# Mutating a nanobody against a Shewanella DUF1488 protein

The target was a DUF1488 domain-containing protein from Shewanella. Its binding site was a largely helical surface, with exposed leucines set among acidic residues and lysines.

Target sequence: MNQNLIFGDDVTALESAVRFSAQQQGQVIQCLISFSSLTKLSSLLVTVNNAVTVFEQIRFDIEELAEKAIKDELFEDDGSILL

Starting nanobody: QVQLVESGGGLVQAGGSLRLSCAVSGRFFSLMNSGWFRQAPGKEREFVATISADDGSTLYADSVKGRFTISRDTAKNMVFLQMNSLKIEDTALYYCAVGHHFIKAPLTSEERYEYWGQGTQVTVSS

The predicted pose of the binder on its target:
């Protein structure tokens, strides 16, 4: 069963990850992508100072990964997705 | 979609060496765990080696430890298995496999790996 996901504009750099959100049928899913994953995807060293900029440059790839993790039901114990 | 193509198999005498290669398509290879599995005739497919996407750390089956080395080249989307001191018991169909680092299963388990090659035959003769 395909489920539509909507990704929000609430992109926030934390200490070692970028937090963003998805919605599925009205439920908010908190998503994180680590600076390590961002660095590997972008080939740029990611720090808190450039993390949101790097996220935005490769947003489509990150959303594709999050969609796959959600579709495969790979939630953390707190209901979040960690990429 | 992710496609895997193994190469480098063949016939080799016991005590010899082979190097297997696996070409992996797609943009997410740098975030994937990579592994090699093998299946001998009449046996279940078994874990051989894995290399972690997170830190490049490796794990090996006890039967190959010290003889086989897994490596990868993330710039070229390649996984390798260097097989030294080959034994007749190493005869098998060898599969390359990859899976996203966020899949929750043991690294030695087939469930950790989403995408599989068709395999390359390694035959060790006496």
């Amino acid at each position: 069963m395909n489920q539509n996901l909507i990704f929000g504009d609430d992109v926030t750099a934390l200490e070692s990850a970028v937090r963003f959100s998805a919605q599925q049928q009205g439920q908010v899913i908190q998503c994180l992508i680590s600076f390590s994953s961002l660095t590997k995807l972008s080939s740029l060293l990611v720090t808190v100072n450039n993390a949101v900029t790097v996220f935005e440059q490769i947003r489509f790839d990150i959303e594709e990964l999050a969609e796959k993790a959600i579709k495969d039901e790979l939630f953390e114990d707190d209901g979040s997705i960690l990429l | 979609q992710v496609q895997l193509v193994e190469s480098g198999g063949g016939l080799v005498q016991a005590g010899g060496s082979l190097r297997l290669s696996c070409a992996v398509s797609g943009r997410f290879f740098s975030l994937m765990n990579s592994g090699w599995f093998r299946q001998a005739p009449g046996k279940e497919r078994e874990f051989v080696a894995t290399i972690s996407a997170d830190d490049g750390s490796t794990l090996y089956a006890d039967s190959v430890k010290g003889r086989f080395t897994i490596s990868r080249d993330t710039a070229k989307n390649m996984v390798f298995l260097q097989m030294n001191s080959l034994k007749i018991e190493d005869t098998a169909l060898y599969y390359c496999a990859v899976g996203h680092h966020f899949i929750k299963a043991p690294l030695t388990s087939e469930e950790r790996y989403e995408y599989w090659g068709q395999g390359t035959q390694v035959t060790v003769s006496s």

Structures and binding effects here were all computed, and none of these nanobodies was made or assayed. Numbering runs sequentially along each chain, without an antibody scheme.

At the start, the binder's F28 in CDR1 lay against target L41, D61, E64 and L65, while F102 in CDR3 covered target A69, L74 and L83. CDR2 met target K40, and salt bridges joined the binder to target D61, K68 and E76.

## Step 1: A to G at position 53, H to R at position 100

The G53/R100 variant was dropped, with far worse predicted binding than the start. The binder's A53 backbone had hydrogen-bonded to target K40, and H100 had rested on target K68. The variant could not be placed reliably; an arginine beside that lysine may have been repelled.

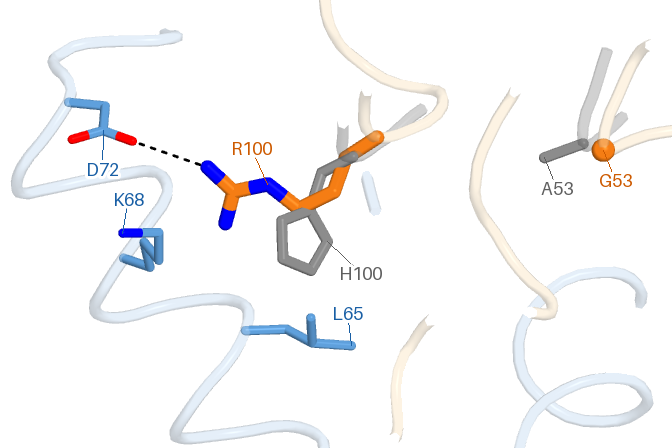
H to R at position 100 and A to G at 53, with old side chains gray, new ones orange, and target L65, K68 and D72 blue. Here and below, any dashes link polar atoms that lie close in one sampled model; the text counts only contacts that most of the models share.

## Step 2: F to W at position 102, K to M at 104, E to D at 114

This binder was expected to bind far less avidly than the current lead, and had no dependable pose. The mutations enlarged the ring over target A69, L74 and L83, removed the charge paired with target E76, and shortened the acid reaching target K68. Any of them could have been responsible.

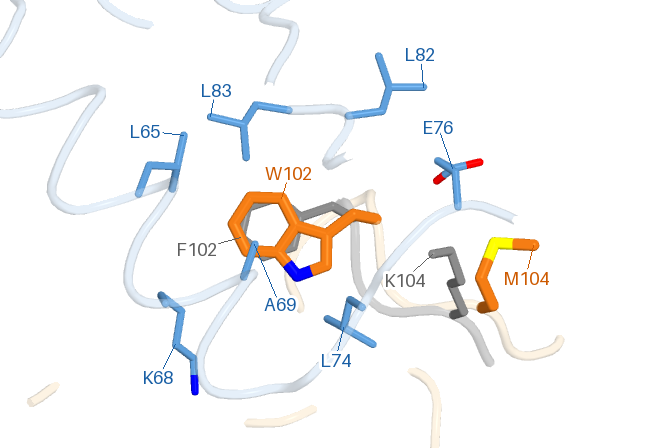
F to W at position 102 and K to M at 104, near target A69, L74, E76 and L83.

## Step 3: F to L at position 28, Y to W at 115

All told, the L28/W115 variant was predicted to bind much more weakly. Its placement was uncertain, so no new contacts could be read. Binder F28 had been well embedded while Y115 only grazed target K68, making the lost phenyl ring the likelier cause.

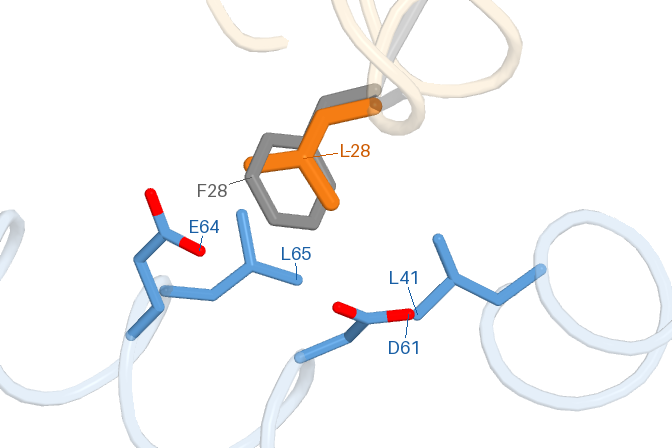
F to L at position 28, with target L41, D61, E64 and L65.

## Step 4: S to Q at position 30, A to V at 53, D to E at 54

With these mutations, the binder was predicted to bind about equally well, and the lead stood. The old residues' hydrogen bonds to target K40 disappeared, and E54 hardly reached it. New packing may have compensated: Q30 lay on target K40 and L41, V53 on K40, and binder H101 on target L83.

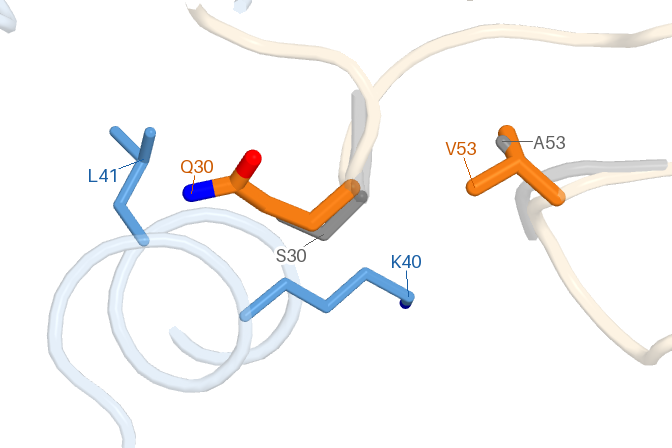
S to Q at position 30 and A to V at 53, beside target K40 and L41.

## Step 5: K to Q at position 104, Y to W at 115

This pair worsened predicted binding. Binder K104 had made a salt bridge to target E76 and a hydrogen bond to the L74 backbone, whereas Q104 only hydrogen-bonded to E76. W115 settled against target K68, apparently without repaying the lost charge pair.

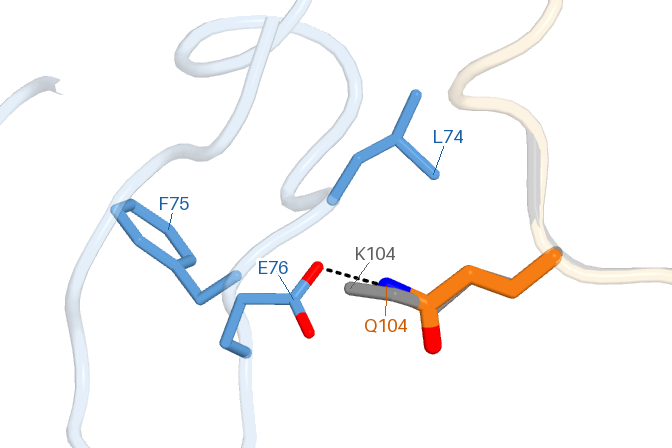
K to Q at position 104, with target L74, F75 and E76.

## Step 6: R to K at position 27, S to A at 30

The K27/A30 variant was a keeper, predicted to bind better, and became the current lead. K27 retained the packing and salt bridge with target D61 and also paired with E64. A30 gave up a hydrogen bond to the target K40 backbone but stayed against that residue. The added charge pairing plausibly helped, though neither mutation was tried alone.

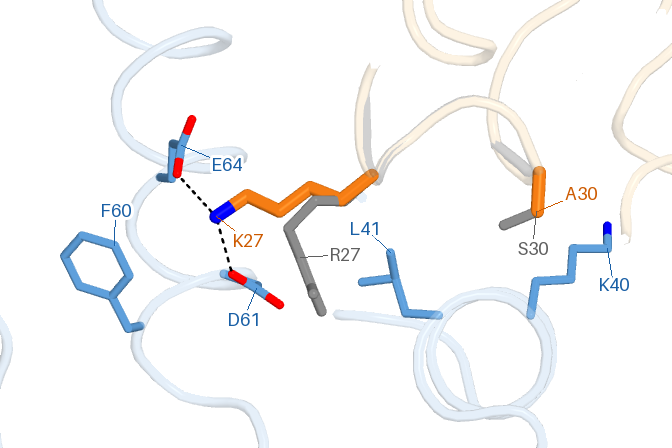
R to K at position 27 and S to A at 30, with target K40, D61 and E64.

## Step 7: D to S at position 54, F to M at 102

The binder with S54 and M102 was expected to bind about as avidly as the current lead, and was not retained. S54 preserved the backbone hydrogen bond to target K40. M102 covered target L65, A69, L74 and L83 just as the lead's phenylalanine did, suggesting that this patch did not require a ring.

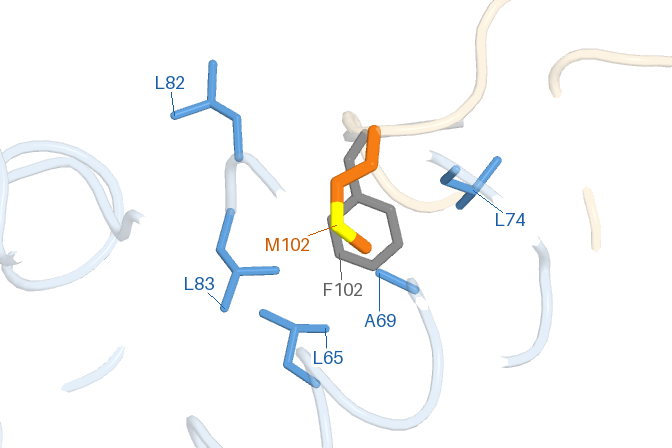
F to M at position 102, against target L65, A69, L74 and L83.

## Step 8: F to I at position 28, L to A at 31

Overall, the I28/A31 variant bound far more weakly in the prediction and found no convincing pose. Binder L31 had lain on target S37, K40 and L41, sharing L41 with F28. Shrinking both side chains probably undermined a continuous hydrophobic contact.

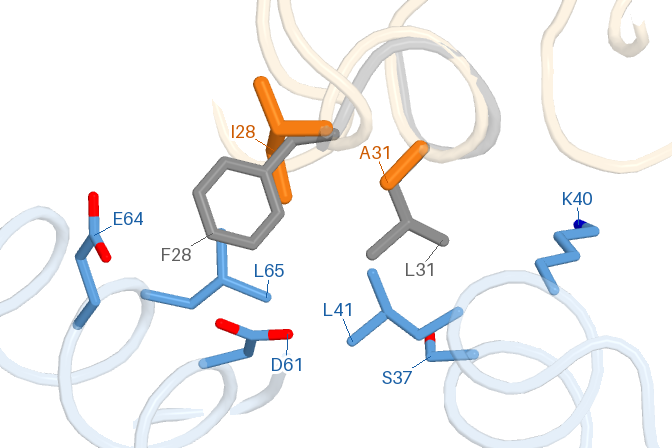
F to I at position 28 and L to A at 31, laid onto the earlier pose beside target S37, K40, L41 and L65.

## Step 9: F to D at position 28, K to R at 104

Once these mutations were made, predicted binding was far worse. Of the phenylalanine's target contacts, D28 kept only L65, and binder K27 lost its bridge to target E64. R104 still paired with target E76, and binder H100 gained contact with L65. A carboxylate near the target's acidic D61 and E64 was the likely trouble.

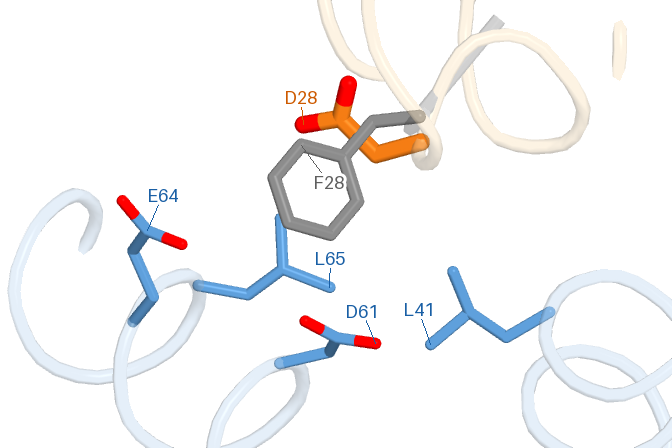
F to D at position 28, among target L41, D61, E64 and L65.

## Step 10: L to G at position 31, F to V at 102, I to L at 103

This combination sharply worsened modelled binding and left the pose unresolved. G31 removed the side chain lying on target S37, K40 and L41, and V102 was probably too short to span the patch from target L65 to L83. Binder I103 had only brushed target L74, so its replacement seemed less suspect.

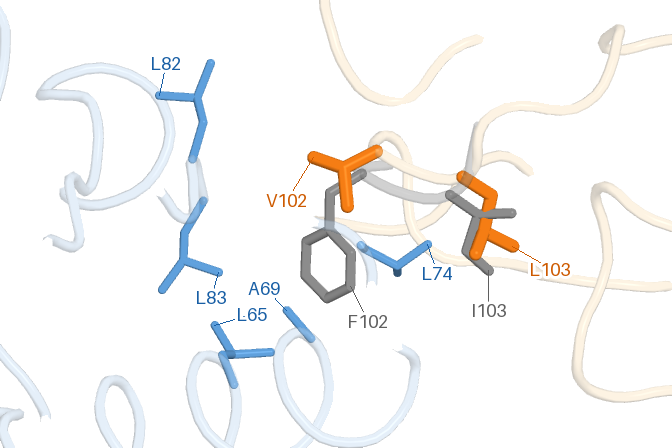
F to V at position 102 and I to L at 103, laid onto the earlier pose near target L65, A69, L74 and L83.

## Step 11: A to Y at position 53, H to D at 100, K to R at 104

The Y53/D100/R104 variant was one to drop, predicted to bind worse. Yet Y53 leaned on target K40, D100 formed a salt bridge with target K68, R104 held target E76, and binder H101 reached target L83. These reasonable-looking contacts did not explain the loss.

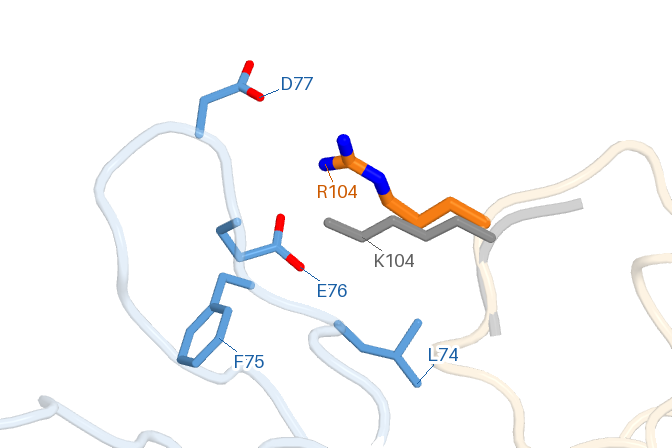
K to R at position 104, near target L74, E76 and D77.

## Step 12: K to R at position 27, K to R at 104

The binder with both arginines was expected to bind less avidly than the current lead. R27 held target D61 but lost E64, while R104 kept the bridge to target E76. Since net charge was unchanged, side-chain geometry presumably mattered at one or both positions.

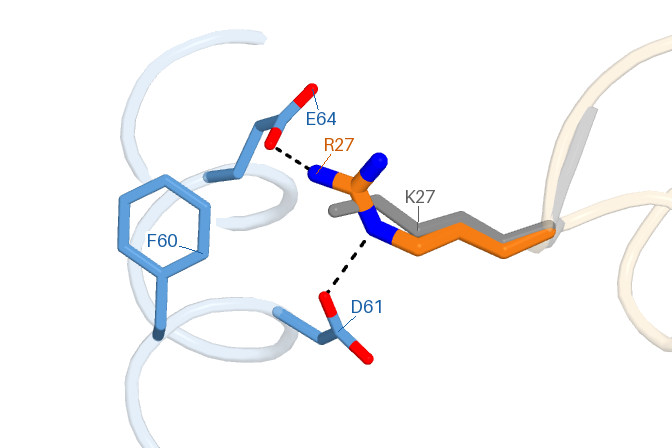
K to R at position 27, with target F60, D61 and E64.

## Step 13: F to L at position 28, I to L at 103, Y to F at 115

Taken together, these mutations gave much weaker predicted binding. L28 retained only target L65, and binder K27 lost target E64. L103 skimmed target D72 and L74, and F115 made no lasting contact, although binder F102 gained target K68. The losses around position 28 echoed step 9, suggesting that even a hydrophobic replacement could not fill the ring's place.

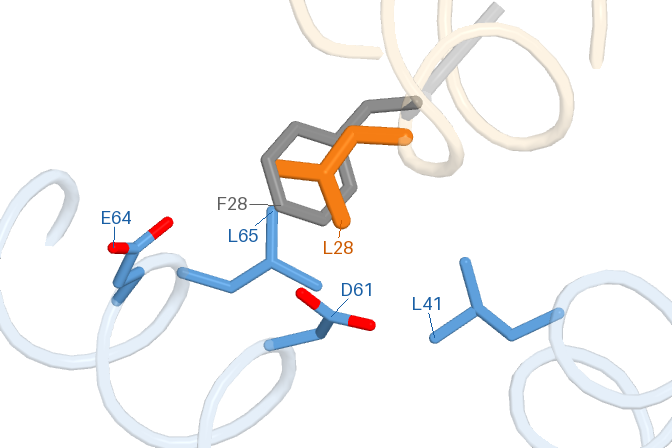
F to L at position 28, facing target L41, D61, E64 and L65.

## Step 14: A to W at position 53, H to F at 100

With W53 and F100 in place, the binder was predicted to bind better and became the current lead. Where A53 had scarcely met target K40, W53 lay across S37 and K40. F100 kept the histidine's contact with target K68 and added L65, and binder H101 gained a hydrogen bond to target S37. Either ring, or both, may have helped by burying more surface.

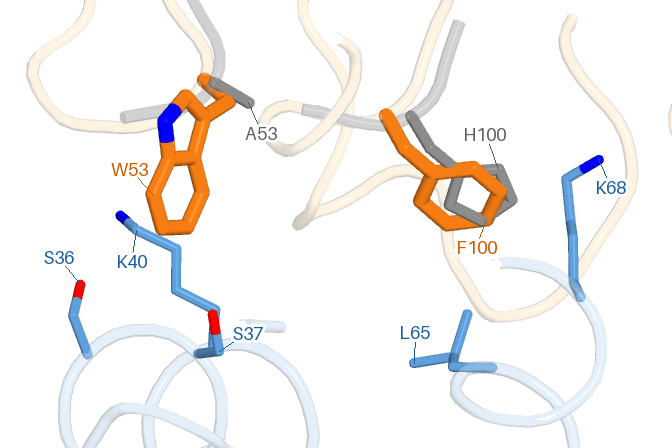
H to F at position 100 and A to W at 53, with target S36, S37, K40, L65 and K68.

## Step 15: K to R at position 27, W to S at 53, D to I at 54

This set lowered predicted affinity. Here R27 bridged both target D61 and E64, as lysine had, so the visible losses lay in CDR2. S53 gave up the tryptophan's packing, I54 lost the backbone hydrogen bond, and both merely grazed target K40.

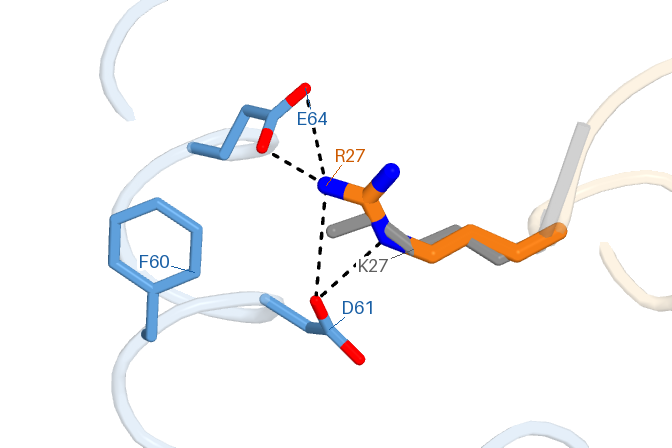
K to R at position 27, beside target F60, D61 and E64.

## Step 16: N to D at position 33, I to R at 103, R to Q at 112

The D33/R103/Q112 variant was kept as the lead, with better predicted binding. R103 replaced a glancing contact on target L74 with a salt bridge to target D72. That was the most evident explanation, though indirect effects were possible from positions 33 and 112, which made no steady target contact before or after. The gain came despite the binder's framework R72 approaching the like-charged target K40.

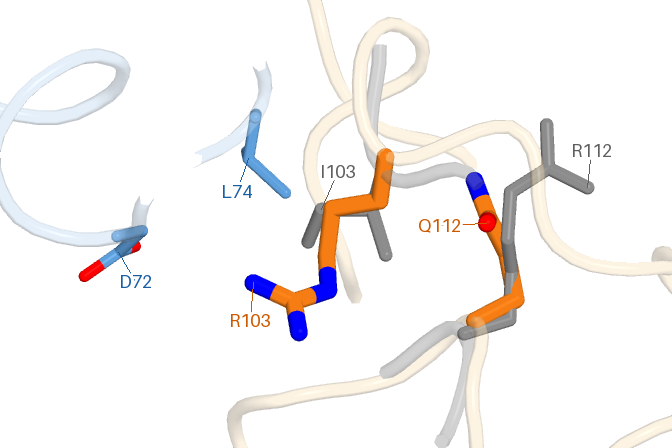
I to R at position 103 and R to Q at 112, with target D72 and L74.

## The final design

The best design combined the mutations of steps 6, 14 and 16. It was predicted to bind far better than the start, with a confidently modelled interface.

Final sequence: QVQLVESGGGLVQAGGSLRLSCAVSGKFFALMDSGWFRQAPGKEREFVATISWDDGSTLYADSVKGRFTISRDTAKNMVFLQMNSLKIEDTALYYCAVGFHFRKAPLTSEEQYEYWGQGTQVTVSS

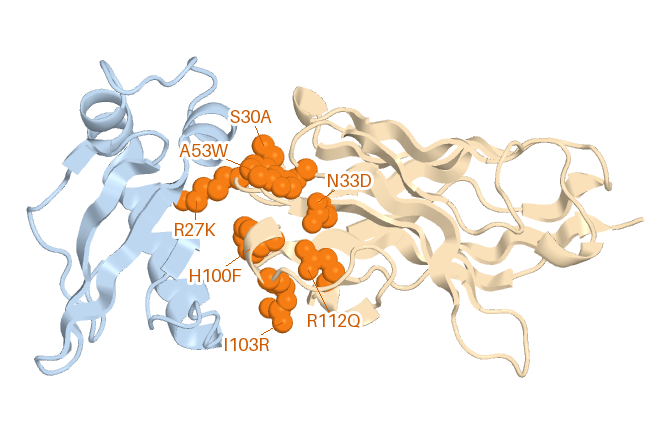
The final complex, with the target pale blue, the binder pale orange, and side chains that differ from the start as orange spheres.

## What this target wants from a binder

The predictions favored a hydrophobic core: binder F28 between target L41 and L65, L31 beside it, and F or M at 102 over target A69, L74 and L83. The pair W53 and F100 extended that packing over target S37, K40, L65 and K68.

Around the core they favored complementary charges, with binder K27 facing target D61 and E64, R103 facing D72, K104 facing E76, and E114 facing K68. A new salt bridge was no guarantee, as the D100 variant showed.

They disfavored every variant that replaced F28 or K104, shrank L31, put W or V at 102, or placed R or D at 100. Because mutations always came in groups, these preferences remain inferences, and the best supported is to keep F28.